Editing a minibinder against a cyanobacterial response regulator

An arginine stands out from a helix at the target site, offering a positive tip for salt bridges and a long stem to pack against. Hydrophobic side chains and a short loop lie nearby. The target is a response regulator receiver protein from Cyanophyceae, possibly one domain of it, and the binder has 64 residues. All structures and binding outcomes here are computed predictions, and none comes from an assay.

Target sequence: MDISVKPEPSLSRFSILLAEDNPVNQKVAMRVLKHLGYEADIVGNGQEAIAAIEDKAYDLILMDIQMPEMDGIQATKHIRDRENASQLPPIAIVAMTANATDDDQNICRDAGMSDYISKPIQIDKLKNILQRYESMKTKK

Starting binder: MSEEELISYAIFYLYRNIDNPEDAELLQLLLELDDRAESNEEGRRALRRLIRKILRKIIRRRRQ

Predicted structure:
């Protein structure tokens, strides 16, 4: 890896929402995102994620599956219903899950998740996902 | 490697090993000190000491 070559800073043209209730996981994810050159807004549950997307346009949501009050599956279904009802383009929603069993992946896919990563977060996998979705945005 | 890169590296290493109770405790302490270091020099010195301790631990584990 060539760490001596820095990309020109992109001041948040790629807007990320992090939905995570655990304070340690929040801080780690924000540090990983900063290391990769991204910024994100943070919410602590699915209801707050729904409220946040009504208030600001996001390109990608990092959505923890297990959160109190409203989990990431329920939040994703609500977001997809709103997008369909309003004919909005779908937001990229990347599930964060402690268990990546086939059943968990199917549940995420059926809810409308775009992708998934396991916890603890693997920096290279998150980098690849973010770069892929960022590339898709700029080529449109 | 800059100080910010060393902090990030230490955080990421400990997080990957979060099932290890010692590493989980070190991660929590590192995150607390990282927050405080932005506001005072004493916190920044404590953070640097902790980073060096963690880096030495990583080096020892790689040799085993």
């Amino acid at each position: 890896m060539d760490i001596s070559v820095k990309p020109e800073p992109s001041l948040s043209r790629f807007s990320i929402l992090l939905a995570e209730d655990n304070p340690v996981n929040q801080k780690v994810a924000m540090r990983v995102l900063k290391h990769l050159g991204y910024e994100a807004d943070i919410v602590g549950n699915g209801q707050e994620a729904i409220a946040a997307i009504e208030d600001k346009a996001y390109d990608l949501i990092l959505m923890d599956i297990q959160m109190p009050e409203m989990d990431g599956i329920q939040a994703t279904k609500h977001i997809r219903d709103r997008e369909n009802a309003s004919q909005l383009p779908p937001i990229a929603i990347v599930a964060m899950t402690a268990n990546a069993t086939d059943d968990d992946q199917n549940i995420c896919r059926d809810a409308g998740m775009s992708d998934y990563i396991s916890k603890p977060i693997q920096i290279d996998k998150l980098k690849n996902i973010l770069q892929r979705y960022e590339s898709m945005k700029t080529k449109k | 490697m800059s100080e910010e890169e060393l902090i990030s590296y230490a955080i990421f290493y400990l997080y990957r090993n979060i099932d290890n109770p010692e590493d989980a405790e070190l991660l929590q302490l590192l995150l607390e000190l990282d927050d405080r270091a932005e506001s005072n020099e004493e916190g920044r010195r404590a953070l640097r000491r902790l980073i060096r301790k963690i880096l030495r631990k990583i080096i020892r584990r790689r040799r085993q």

The arginine is target R31, initially contacted by binder E4, I7, S8 and I11 on helix 1 and D34 on helix 2. Each mutant is made from, and compared with, the running best, beginning with the starting binder. Edit positions always refer to the binder.

Problem: What follows from F to W at position 12 and L to F at position 27?

Solution: The calculation disfavors this mutant. Binder F12 lay against target V32, H35 and I123, while binder L27 grazed target V24 and V28. The larger rings may crowd the interface, but the mutant cannot be placed reliably.

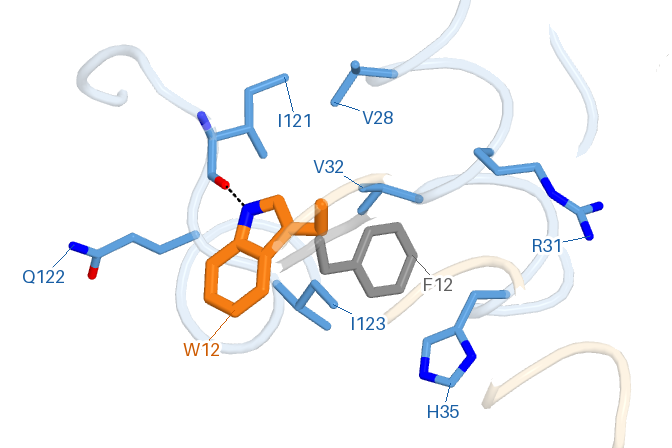
F to W at position 12 near target V32, H35 and I123, with the old side chain gray, the new one orange and target residues blue. Here and below, any dashes link polar atoms that lie close in one sampled model; the discussion ignores those that don't recur across predictions.

Problem: How does the binder fare with F to A at position 12, L to V at position 31 and D to H at position 34?

Solution: It is less likely to bind, by the model, and its placement is uncertain. The edits remove the ring at 12, shorten the leucine resting on target K27 and take away an acid paired with target R31. Any of these could matter.

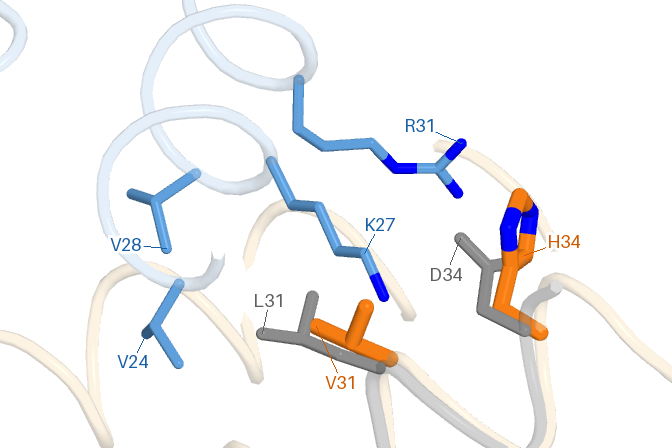
L to V at position 31 and D to H at position 34, overlaid on the earlier pose near target K27 and R31.

Problem: What about F to H at position 12 with D to T at position 34?

Solution: The pair is disfavored by the calculation. No dependable pose emerges, but histidine is more polar than the phenylalanine that met target V32 and I123, and threonine cannot form aspartate's salt bridge to target R31.

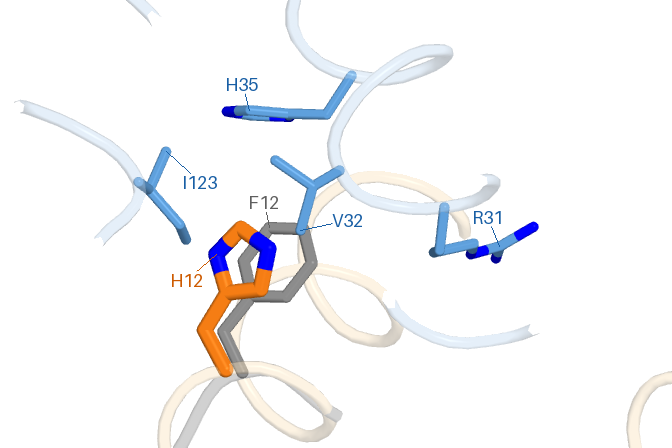
F to H at position 12, overlaid on the earlier pose near target V32, H35 and I123.

Problem: What do E to Q at position 4 and L to V at position 31 do?

Solution: Predicted binding is about unchanged, and the edits are not kept. Glutamine lacks the charge that paired with target R31, and valine has less reach toward target K27. With the pose in doubt, this is weak evidence that either contact is dispensable.

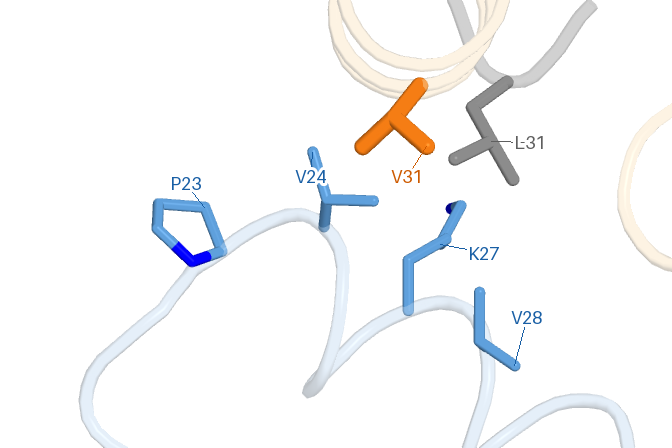
L to V at position 31 near target V24, K27 and V28.

Problem: What comes of D to E at position 35, I to V at position 51 and L to M at position 55?

Solution: The calculation is essentially indifferent, so the running best stands. The longer acid keeps the salt bridge to target K27, and the helix 3 positions make no lasting target contact before or after.

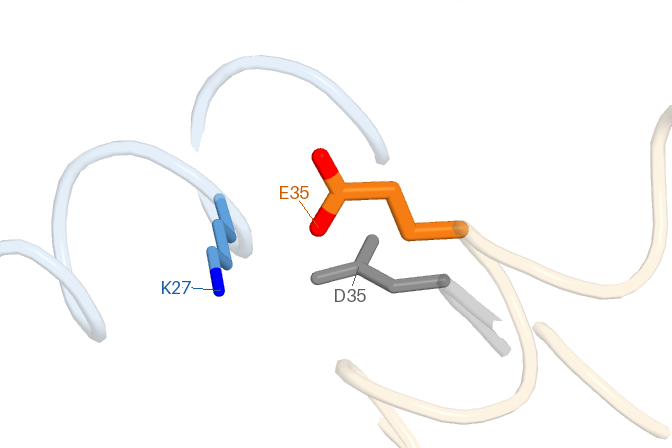
D to E at position 35 beside target K27.

Problem: How do E to V at position 4, I to E at position 7 and F to V at position 12 fare?

Solution: By the model, binding becomes less likely. The mutant gives up an acid and a hydrophobic side chain that both met target R31, along with the ring against target V32, H35 and I123. Its position is too uncertain to show whether the new glutamate compensates.

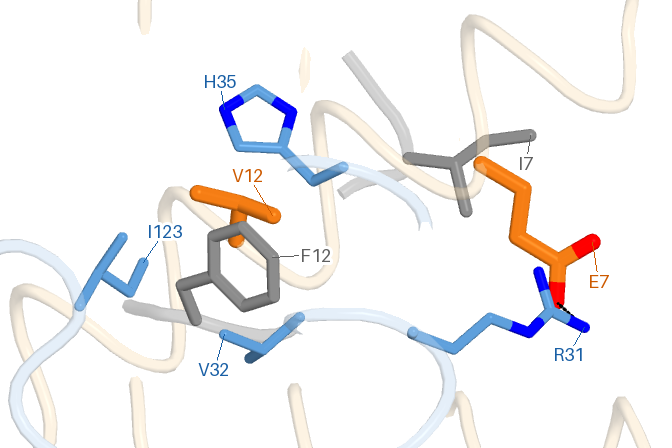
F to V at position 12 and I to E at position 7 near target R31, V32, H35 and I123.

Problem: What happens with R to H at position 16, I to A at position 18 and I to A at position 59?

Solution: The calculation favors this mutant, which becomes the running best. Binder R16 had no stable target contact, whereas H16 hydrogen-bonds to the backbone of target I121. Binder Y15 also bonds to that backbone, giving up its bond to target N25. Positions 18 and 59 stay off the interface, so histidine is a plausible contributor, though it is not tested alone.

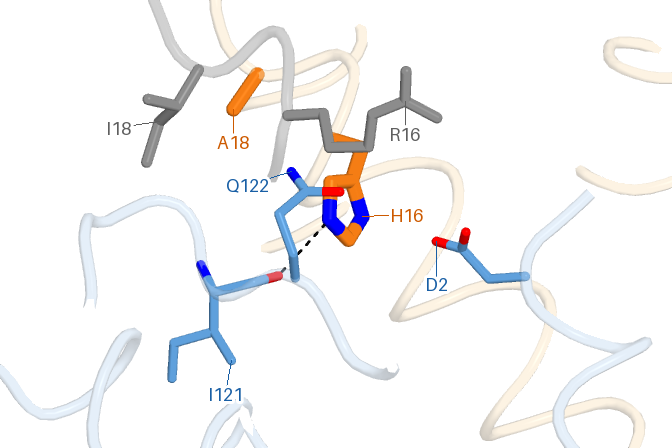
R to H at position 16 and I to A at position 18, with target D2, I121 and Q122.

Problem: What is the effect of Y to E at position 9 and F to M at position 12?

Solution: This mutant is less likely to bind, by the model. Binder Y9 touched target I3, and glutamate does not. Methionine keeps only target I123 from the ring's contacts with R31, V32, H35 and I123. Binder S8 and Y15 lose their hydrogen bonds to target R31 and I121, and new packing on target H35 and V28 apparently does not make up the difference.

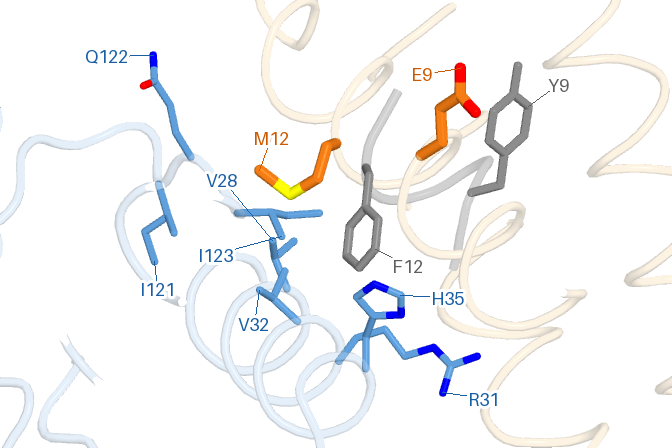
F to M at position 12 and Y to E at position 9, with target R31, V32, H35 and I123.

Problem: What does S to I at position 8 do?

Solution: It is strongly favored by the calculation and is carried forward. Serine hydrogen-bonded to target R31, while isoleucine packs against both R31 and H35. The pose shifts: binder E4 reaches target H35 and binder I11 meets target V28, as binder F12 leaves target R31 and H35 and binder Y15 releases target I121. Covering the arginine's stem and the histidine ring seems worth more than serine's bond.

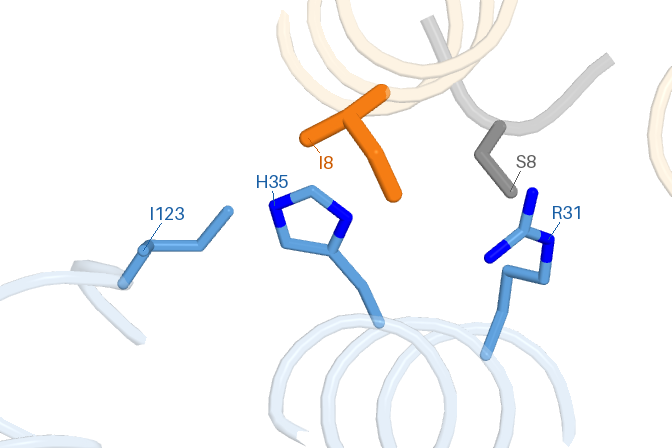
S to I at position 8 near target R31, H35 and I123.

Problem: Does N to S at position 40 matter?

Solution: The calculation has no real preference, and the edit is left behind. Neither side chain in this binder loop holds a contact with the target.

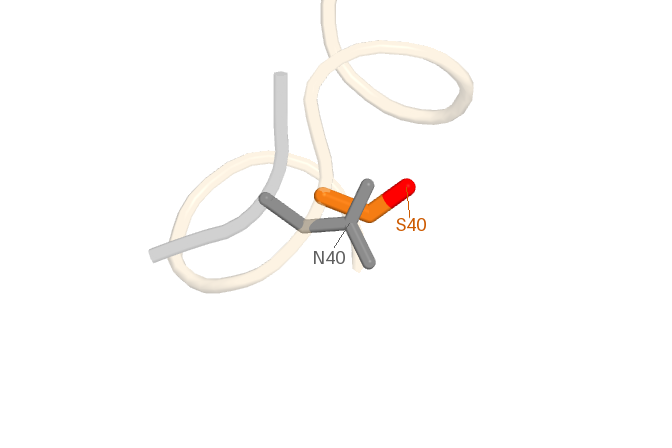
N to S at position 40, with no target residue close enough to draw.

Problem: What follows from Y to L at position 15 and L to M at position 27?

Solution: Binding is far less likely, by the model, which finds no convincing pose. Binder Y15 hydrogen-bonded to target N25 and packed on N25, V28 and P120, and leucine has neither its hydroxyl nor its ring. Methionine also reshapes the side chain that covered target V24 and V28.

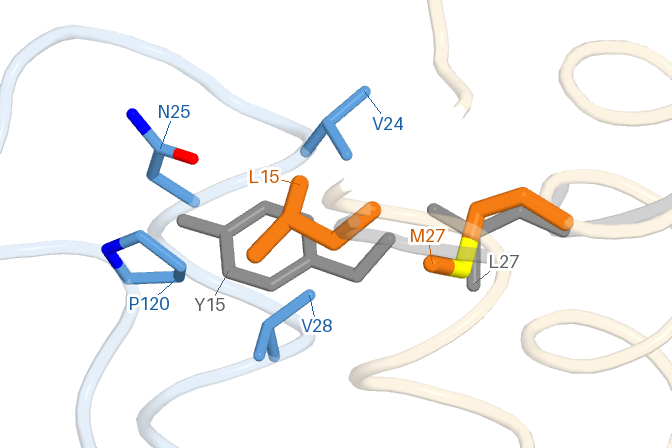
Y to L at position 15 and L to M at position 27 near target V24, N25, V28 and P120.

Problem: How does L to A at position 14 fare?

Solution: The calculation disfavors it. Neither residue has a persistent target contact, yet binder I11 loses its packing on target R31. The leucine may support the binder's own helices and so position the interface indirectly.

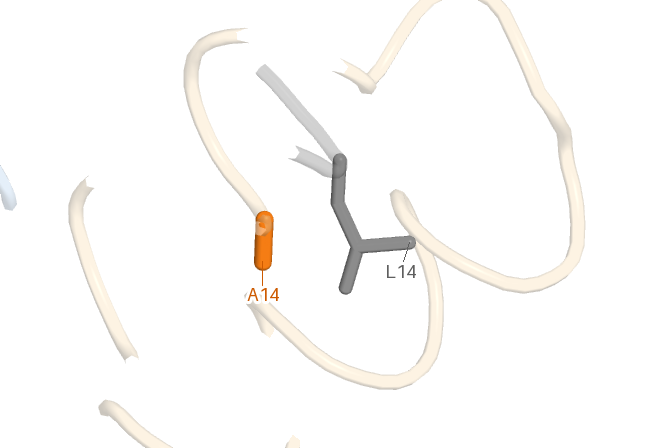
L to A at position 14, with no target residue near enough to draw.

Problem: And L to I at position 27?

Solution: This mutant is heavily disfavored by the calculation and has no trustworthy placement. Leucine packed on target V24 and V28. Isoleucine is equally large and hydrophobic but branches nearer the backbone, suggesting that exact shape matters here.

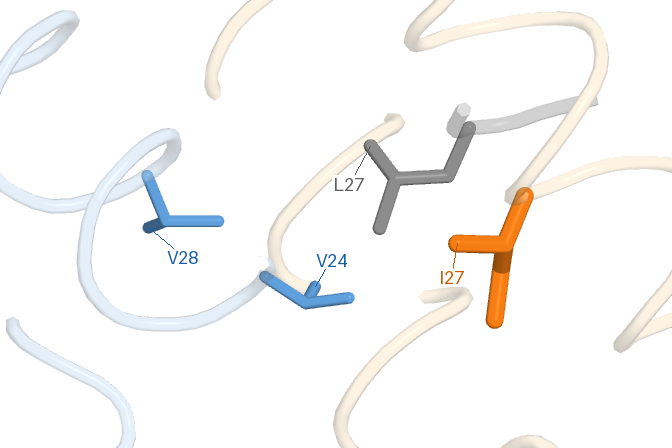
L to I at position 27 near target V24 and V28.

Problem: What comes of F to M at position 12 with L to E at position 29?

Solution: By the model, this mutant is far more likely to bind, and it becomes the running best. Binder F12 touched target V32, I121 and I123. Methionine touches only I123, while binder H16 regains its bond to the target I121 backbone. Position 29 has no regular target contact either way. A flexible methionine may let the helix settle against the loop, but it appeared earlier in a disfavored mutant with S8 and E9, so context or the partner edit may be decisive.

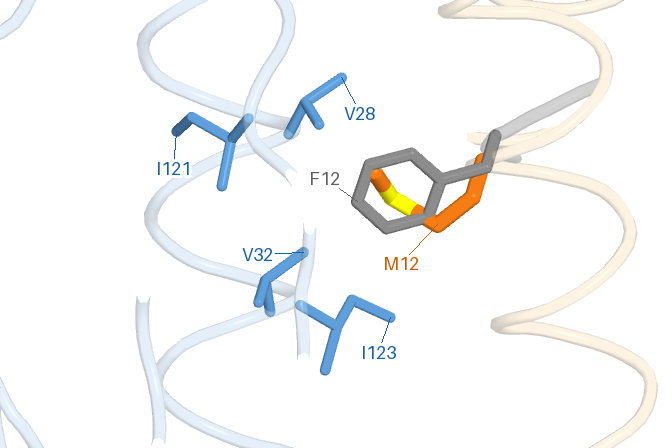
F to M at position 12 near target V28, V32, I121 and I123.

Problem: What do Y to Q at position 15, L to V at position 27 and L to W at position 31 do?

Solution: The calculation strongly disfavors them, and the pose is unresolved. All the replaced residues packed on target V28, with binder Y15 also bonding to target N25 and binder L31 touching target K27. Losing a ring, shortening one leucine and enlarging another probably spoils that fit.

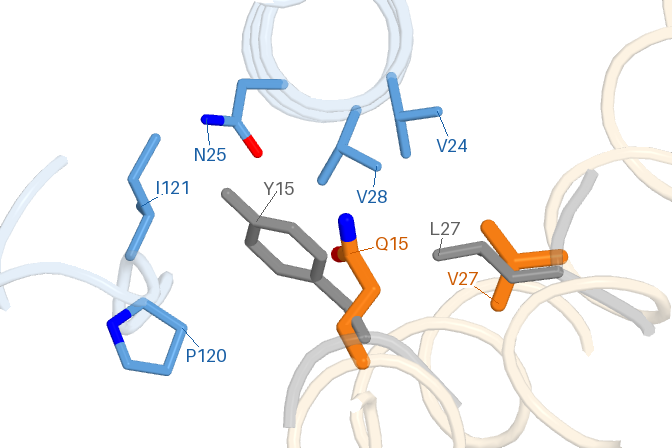
Y to Q at position 15 and L to V at position 27, overlaid on the earlier pose near target N25, V28 and P120.

Problem: What about E to D at position 4?

Solution: The mutant is about as likely to bind, by the model, and E4 stays. The shorter acid no longer packs on target H35 but keeps its hydrogen bond to it and the salt bridge to target R31.

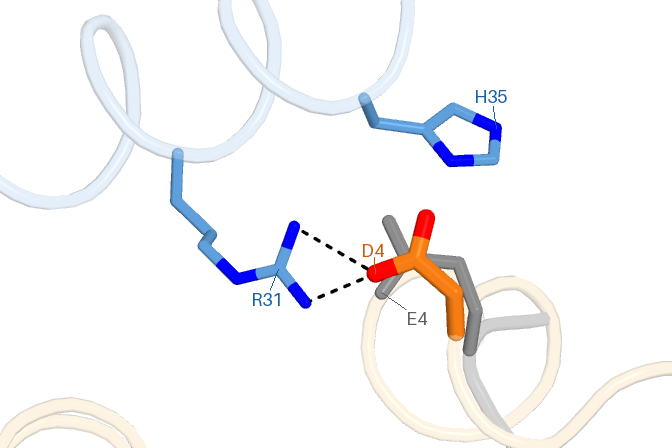
E to D at position 4 beside target R31 and H35.

Problem: What happens with I to V at position 8 and M to W at position 12?

Solution: Binding becomes much less likely, by the model. Valine keeps target H35 but trades R31 for I123. Tryptophan leaves target I123 for V28, P120 and I121, bonding to the I121 backbone. Binder H16 loses its own bond there, and binder L31 loses target V28. The bulky ring may displace useful contacts, though valine could share the blame.

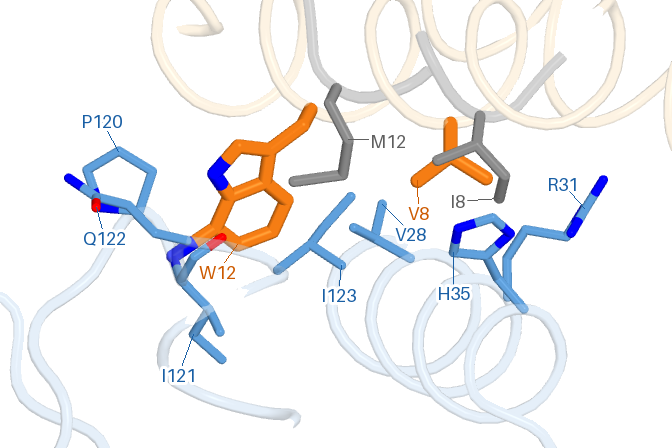
M to W at position 12 and I to V at position 8 near target V28, R31, H35 and I121.

The overall best carries I8, M12, H16, A18, E29 and A59. It has a confidently modelled interface and is strongly favored over the start by the calculation.

Final binder: MSEEELIIYAIMYLYHNADNPEDAELLQELLELDDRAESNEEGRRALRRLIRKILRKIARRRRQ

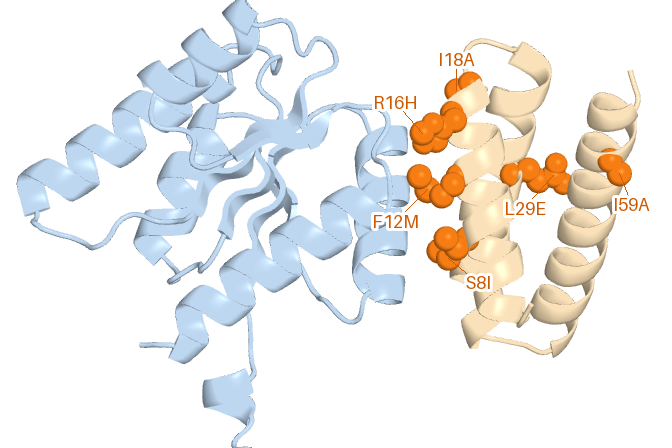
The final complex, with the target pale blue, the binder pale orange and side chains that differ from the start as orange spheres.

The predictions favor hydrophobic packing bordered by polar contacts. Around target R31, they favor isoleucine at binder position 8, which also covers target H35, with acids at binder positions 4 and 34. Either acid serves at position 4. Target V28 is covered by binder I11, Y15, L27 and L31, with the tyrosine also bonding to target N25. At the target loop, the favored design places binder M12 against I123 and binder H16 against P120 and the I121 backbone. Binder E38 adds a salt bridge to target K34.

The predictions argue against reshaping binder L27, even to isoleucine, or trimming binder L14 to alanine. Mutants that replace binder Y15 or put tryptophan, alanine, histidine or valine at position 12 are also disfavored, although each carries other edits.